# Substitutions in a minibinder against a Cyclobacteriaceae ferredoxin subunit

A phenylalanine on a strand near the N terminus marks one end of the target site, which also takes in a second strand, a stretch of helix and adjoining loops. The target is a Cyclobacteriaceae ferredoxin subunit of a nitrite reductase or ring-hydroxylating dioxygenase, possibly a single domain of it.

Target sequence: MKEFTVGNSQDQVISLFPERVIKRVALGEKILGVMRVGMEFYAFENSCPHRGASLLQANINGQGEIICPLHQYRFDLKTGQVKAGYCRDLEVFPAILTEDGLKITVPDS

Starting 65-residue minibinder: MELLRERKIREGIWITVSYKKENGKYHVTVFIYNELDDDDFEFELFEVNSIEEIEEKAERIIREQ

The predicted pose of the binder on its target:
């Protein structure tokens, strides 16, 4: 497991990540979508498990599910569990806001 | 965090390159932002073993913009 720290303070991170807007964050060779809801952060792979469509422009519904724009597959933001569609679960990553910034943990290759 | 570079790479678009050296590794943060649009930014984070590698990867990132 490898940990990255995005930003350098809590206040900076909150200002850089608007409420419910997916931002692109590159961590080594991985490209993630990262989104803030309140003081909680969700990090997920940017590529839909079905056909690889980008999730950076995806919508989030009122049940906390990310909706792939290509075929409307739905995934739970907390767990990555596929809720609508026939594919693997979406890979999600621990993202924890700290006083030193947003700490995101990804697997070693 | 040590600031290595801050420069304009094209109209309104800036890059900062910062690093922290820990345990023989350089933990690098590249921040690309638009001074005309606060919502238009990107982060690229990576680890390298030398300052020369920081410069090489940062230049590659700039070329890809």
């Amino acid at each position: 497991m490898k940990e990255f720290t995005v930003g350098n303070s809590q206040d900076q991170v909150i200002s850089l990540f608007p409420e419910r807007v997916i931002k692109r964050v590159a961590l080594g060779e991985k490209i993630l979508g990262v989104m803030r809801v309140g003081m909680e952060f969700y990090a997920f792979e940017n590529s839909c498990p079905h056909r690889g469509a980008s999730l950076l422009q995806a919508n989030i519904n009122g049940q906390g599910e990310i909706i792939c724009p290509l075929h409307q597959y739905r995934f739970d933001l907390k767990t990555g569990q596929v809720k609508a569609g026939y594919c693997r679960d979406l890979e999600v990553f621990p993202a924890i806001l700290t006083e030193d910034g947003l700490k995101i943990t990804v697997p070693d290759s | 965090m040590e600031l290595l570079r801050e420069r304009k790479i094209r109209e309104g678009i800036w890059i900062t390159v910062s690093y922290k050296k820990e345990n023989g590794k350089y933990h690098v943060t590249v921040f690309i932002y638009n001074e005309l649009d606060d919502d238009d930014f990107e982060f690229e984070l990576f680890e390298v073993n030398s300052i020369e590698e920081i410069e090489e990867k940062a230049e590659r990132i700039i070329r890809e913009q």

All structures and binding effects described here are computed predictions, not measurements. Each variant is made from the running best, initially the starting design, and compared with it.

## 1. D38->I

D38->I leaves predicted binding about the same. It replaces an acidic residue in a binder loop with a hydrophobic one. Neither this variant nor the starting design can be placed reliably on the target, and the substitution is not kept.

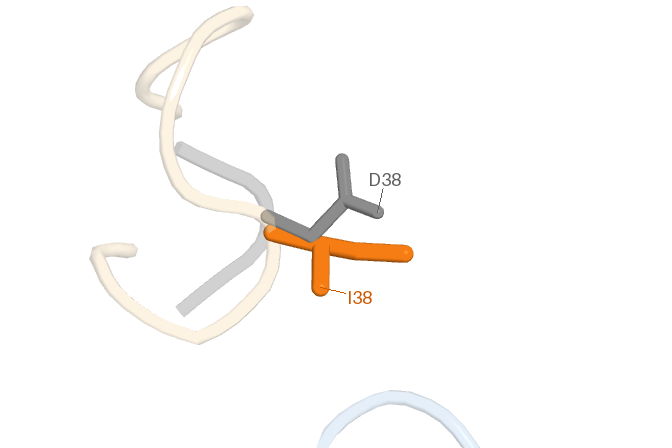
D38->I, with the old side chain in gray and the new in orange; target residues, blue in the close-ups, are too distant to appear here. The close-ups each come from a single predicted structure, whose polar contacts are dashed; the text goes by what most predictions agree on, which may be fewer bonds.

## 2. D39->W

D39->W is predicted to impair binding and is dropped. The next aspartate in the loop becomes a bulky aromatic residue, but the binding mode remains uncertain, so contacts cannot explain the loss.

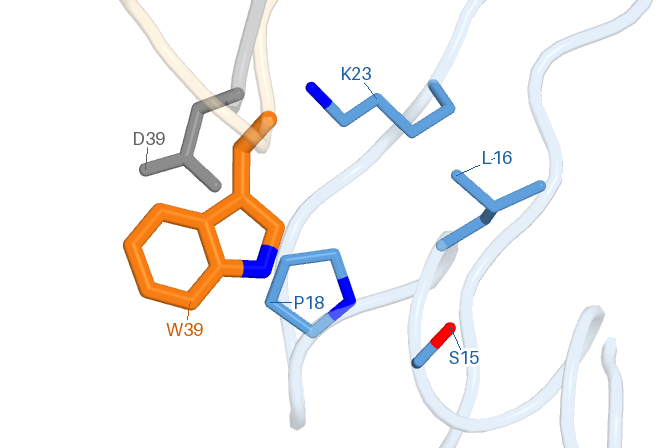
D39->W with target S15, L16, P18 and K23.

## 3. T29->V

T29->V is computed to be unfavorable, so T29 stays. Valine preserves the branched shape of this residue on the binder's third strand but removes its hydroxyl. Without a dependable model of the complex, the cause is unclear.

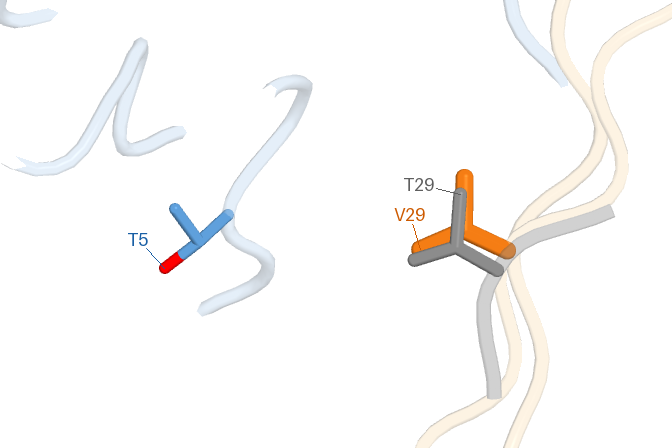
T29->V with target T5.

## 4. D38->P + F41->M + E47->P

D38->P + F41->M + E47->P comes out behind in the prediction and is discarded. One proline enters the loop, while the other substitutions fall on the binder's fourth strand. Proline generally suits strands poorly, but the complex is still unresolved and no single change can be blamed.

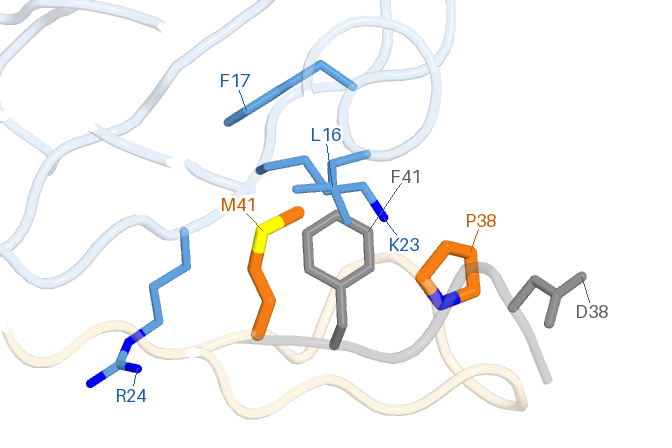
F41->M and D38->P with target L16, F17, K23 and R24.

## 5. L45->Y

With L45->Y, the design is predicted to bind more weakly. A leucine on the fourth strand gives way to a larger, partly polar ring, again with no trustworthy contacts to compare. The starting design remains the running best.

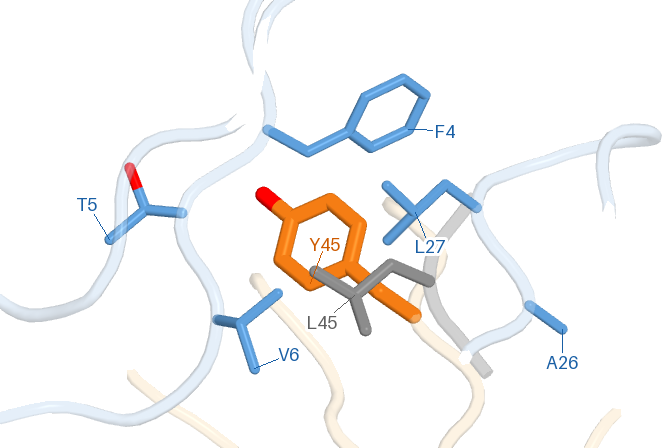
L45->Y with target F4, T5, V6, A26 and L27.

## 6. D38->I + F41->I + E44->R

D38->I + F41->I + E44->R is predicted to improve binding and becomes the running best. The binder now takes a defined position, its fourth strand pairing with the target backbone from R24 to G28.

The new side chains do little to explain the gain. Binder I38 has no consistent partner, I41 only grazes target L16 and K23, and R44 brings a positive charge near the similarly charged target R24. D38->I was neutral alone and the other two are not isolated, so credit goes to the set.

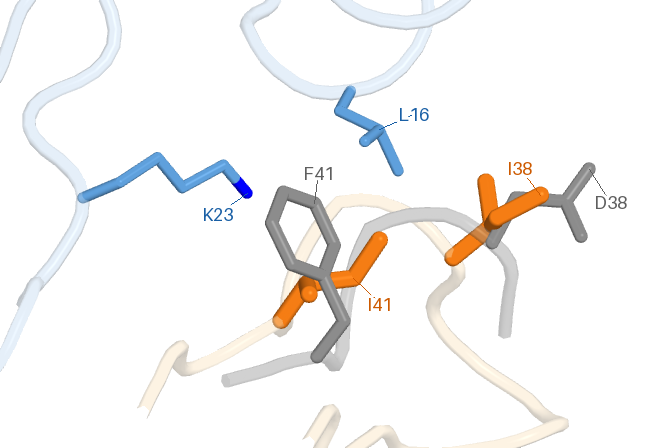
F41->I and D38->I with target L16 and K23.

## 7. F43->W

F43->W comes out about level in the prediction and is not adopted. Binder F43 rests against target V6, L16, F17, K23 and V25. Tryptophan trades K23 for G7 and keeps the backbone hydrogen bonds to target R24 and A26, while binder I41 settles against target L16 and K23. Either ring appears to suit this largely hydrophobic patch.

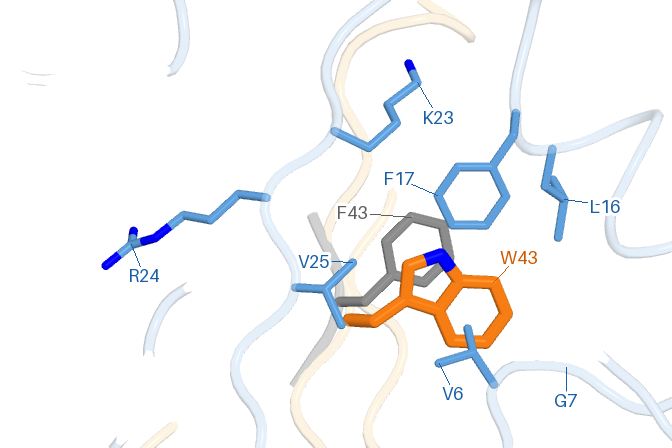
F43->W with target V6, G7, L16, F17, K23, R24 and V25.

## 8. D39->P

D39->P is computed to be unfavorable and is set aside. Binder D39 lies against target P18 and hydrogen-bonds through its backbone to target K23. With proline, the binder's position becomes uncertain, perhaps because the rigid ring distorts the loop that makes these contacts.

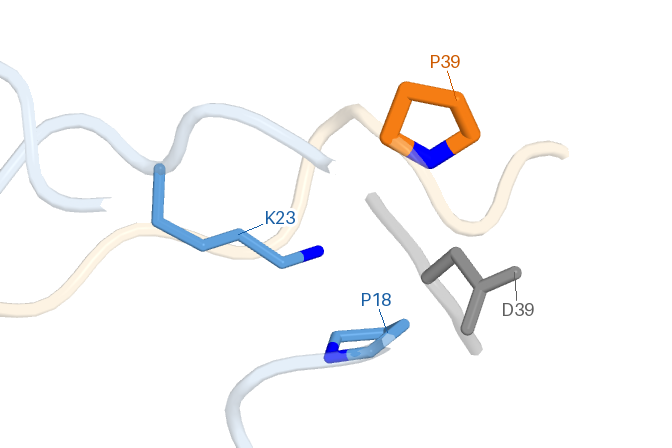
D39->P laid onto the earlier design's pose, with target P18 and K23.

## 9. E42->Y

E42->Y is predicted to impair binding, so E42 is retained. The binder's glutamate forms a salt bridge with target R24, which neutral tyrosine cannot replace. The variant has no well-defined binding mode, suggesting that the charge pair helps align the strands.

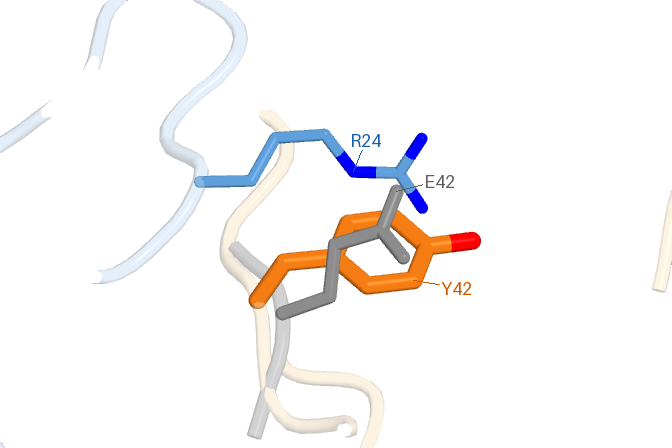
E42->Y with target R24.

## 10. E47->Y

The E47->Y variant is predicted to bind much more tightly and becomes the running best. Binder E47 contacts target K2 and forms a salt bridge with it. Tyrosine instead lies against target F4 and hydrogen-bonds to the backbone of target E3.

Binder H27 also joins the interface, meeting target F4 and T5 and hydrogen-bonding to the T5 backbone. Covering the phenylalanine while satisfying nearby backbone groups probably outweighs the lost salt bridge.

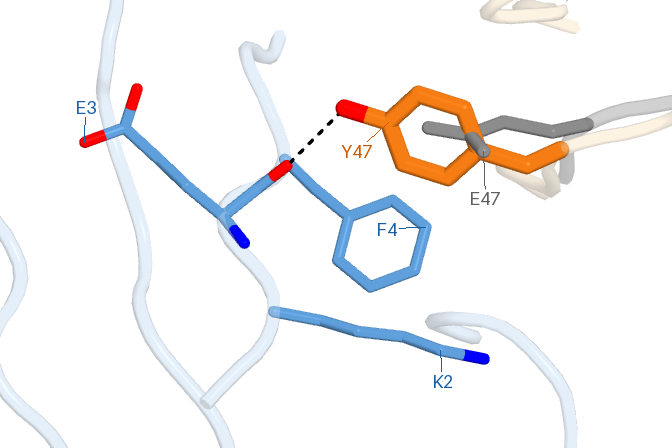
E47->Y with target K2, E3 and F4.

## 11. I41->W

I41->W comes out ahead in the prediction and is carried forward. In the running best, binder I41 leans only on target K23. Tryptophan spans target L16, F17, K23 and V25 and hydrogen-bonds to the L16 backbone. Neighboring binder F43 gives up target F17, K23 and V25 and gains G7. The indole seems suited to this patch because it combines a broad nonpolar face with a hydrogen-bond donor.

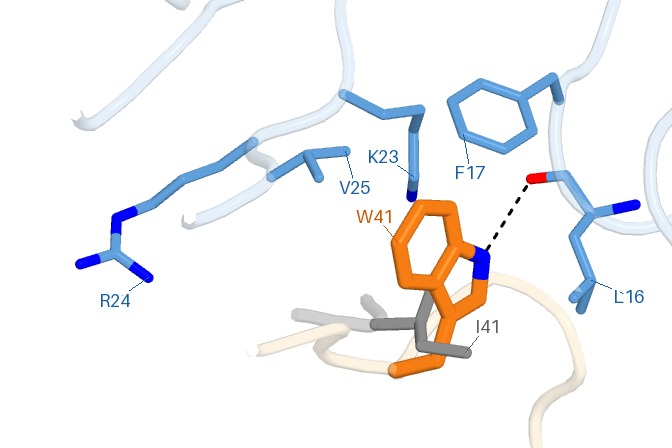
I41->W with target L16, F17, K23, R24 and V25.

## 12. L45->Y

L45->Y, now in a different background, is computed to be strongly unfavorable and is rejected. Binder L45 nestles among target F4, V6 and L27, its backbone hydrogen-bonded to target A26 and G28. With tyrosine, the complex is no longer reliably modelled. The larger ring may crowd this space and disturb strand pairing, consistent with variant 5.

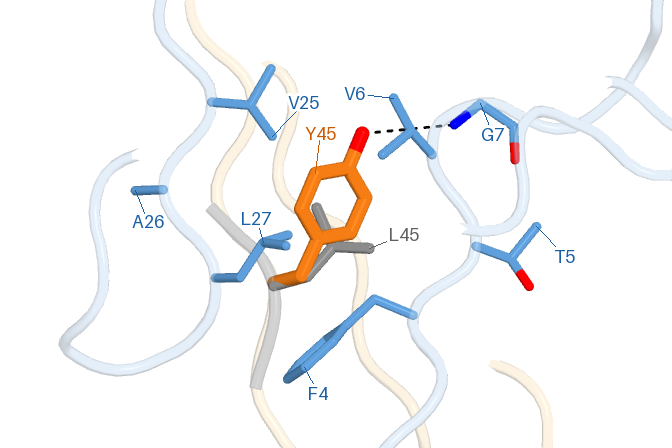
L45->Y with target residues including F4, V6, A26 and L27.

## 13. H27->Y

H27->Y is predicted to impair binding severely, and H27 stays. Like histidine, tyrosine touches target F4 and hydrogen-bonds to the backbone of target T5, but it loses the close fit against T5. The smaller ring may sit better here, although this modest contact change does not account for so large a loss.

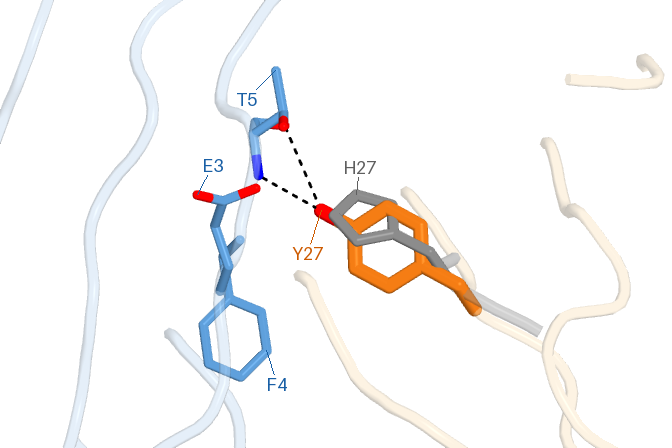
H27->Y with target E3, F4 and T5.

## 14. T29->Q + L45->V + Y47->E

T29->Q + L45->V + Y47->E comes out far behind in the prediction and is not kept. Where binder T29 only brushes target T5, glutamine hydrogen-bonds to the backbone of target T5 and G7 and contacts V6 and G7. The shorter binder V45 preserves strand pairing and still meets target F4 and L27, but misses V6.

Binder E47 regains its salt bridge with target K2 while losing F4 and E3, and binder H27 disengages from target F4 and T5. This reversal of variant 10 probably contributes, but the three effects cannot be separated.

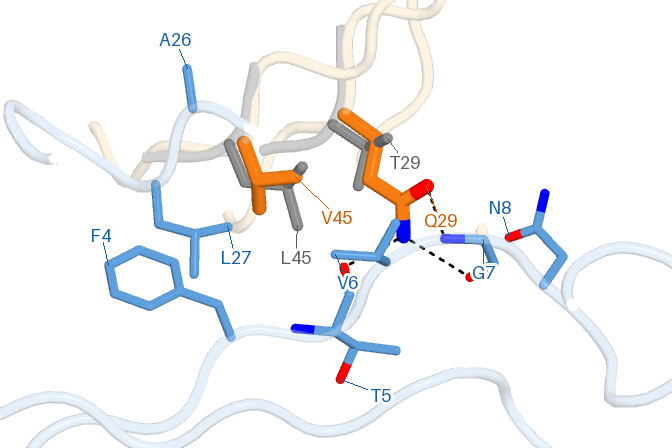
L45->V and T29->Q with target residues including F4, T5, V6, G7 and L27.

## 15. W41->M

With W41->M, the design is predicted to bind much more weakly, so W41 is retained. Methionine still reaches target L16 and K23 but loses F17, V25 and the hydrogen bond to the L16 backbone. Binder F43 leaves target G7 and returns to F17 and V25, apparently without making up for the indole's breadth and donor group.

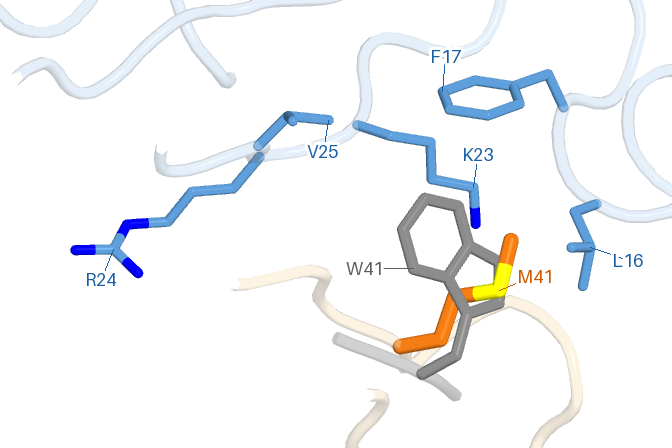
W41->M with target L16, F17, K23, R24 and V25.

## 16. F31->N

F31->N is computed to be highly unfavorable and is discarded. From the binder's third strand, F31 covers target L16, whereas the small, polar asparagine makes no lasting contact. Binder F43 also loses target G7. The phenyl ring may both bury the leucine and support the adjacent binder strand.

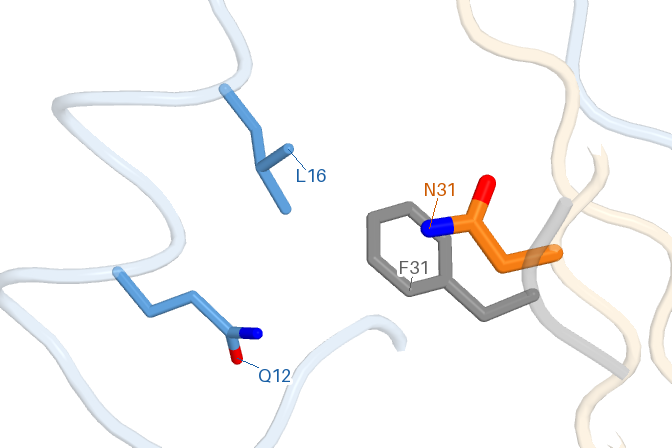
F31->N with target Q12 and L16.

## The best design and what the predictions favor

Variant 11 is the best overall and is predicted to bind much more tightly than the start, from which it differs by D38->I + F41->W + E44->R + E47->Y.

Final sequence: MELLRERKIREGIWITVSYKKENGKYHVTVFIYNELDIDDWEFRLFYVNSIEEIEEKAERIIREQ

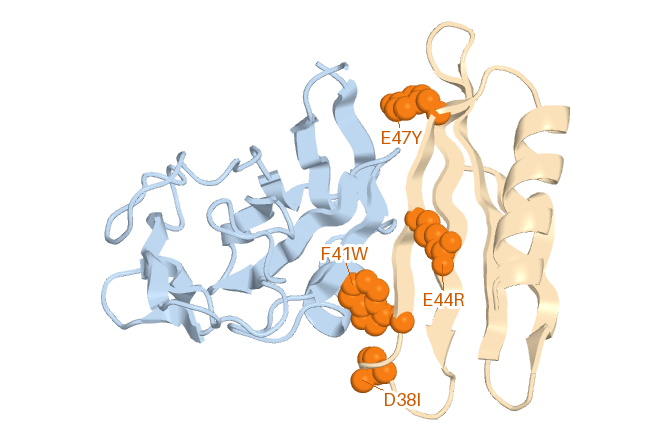
The final complex, with the target in pale blue, the binder in pale orange and side chains that differ from the start as orange spheres.

The predictions favor a binder strand that pairs with the backbone of target A26 and G28 and lays alternating side chains across the hydrophobic surface beside it. Binder position 41 does best with tryptophan, which covers target L16, F17 and V25 and bonds to the backbone. Position 43 accepts phenylalanine or tryptophan, at least alongside I41. Position 45 favors leucine against target F4, V6 and L27, and position 47 favors tyrosine over glutamate beside target F4.

Around this core, the predictions favor a compact histidine at binder position 27, phenylalanine at 31 over target L16, and an acidic residue at 42 opposite target R24. The individual value of binder I38 and R44 is unresolved. Changes to avoid, as computed, are tyrosine at 27, 42 or 45, a smaller side chain at 41, a small polar one at 31, and proline or tryptophan in place of D39.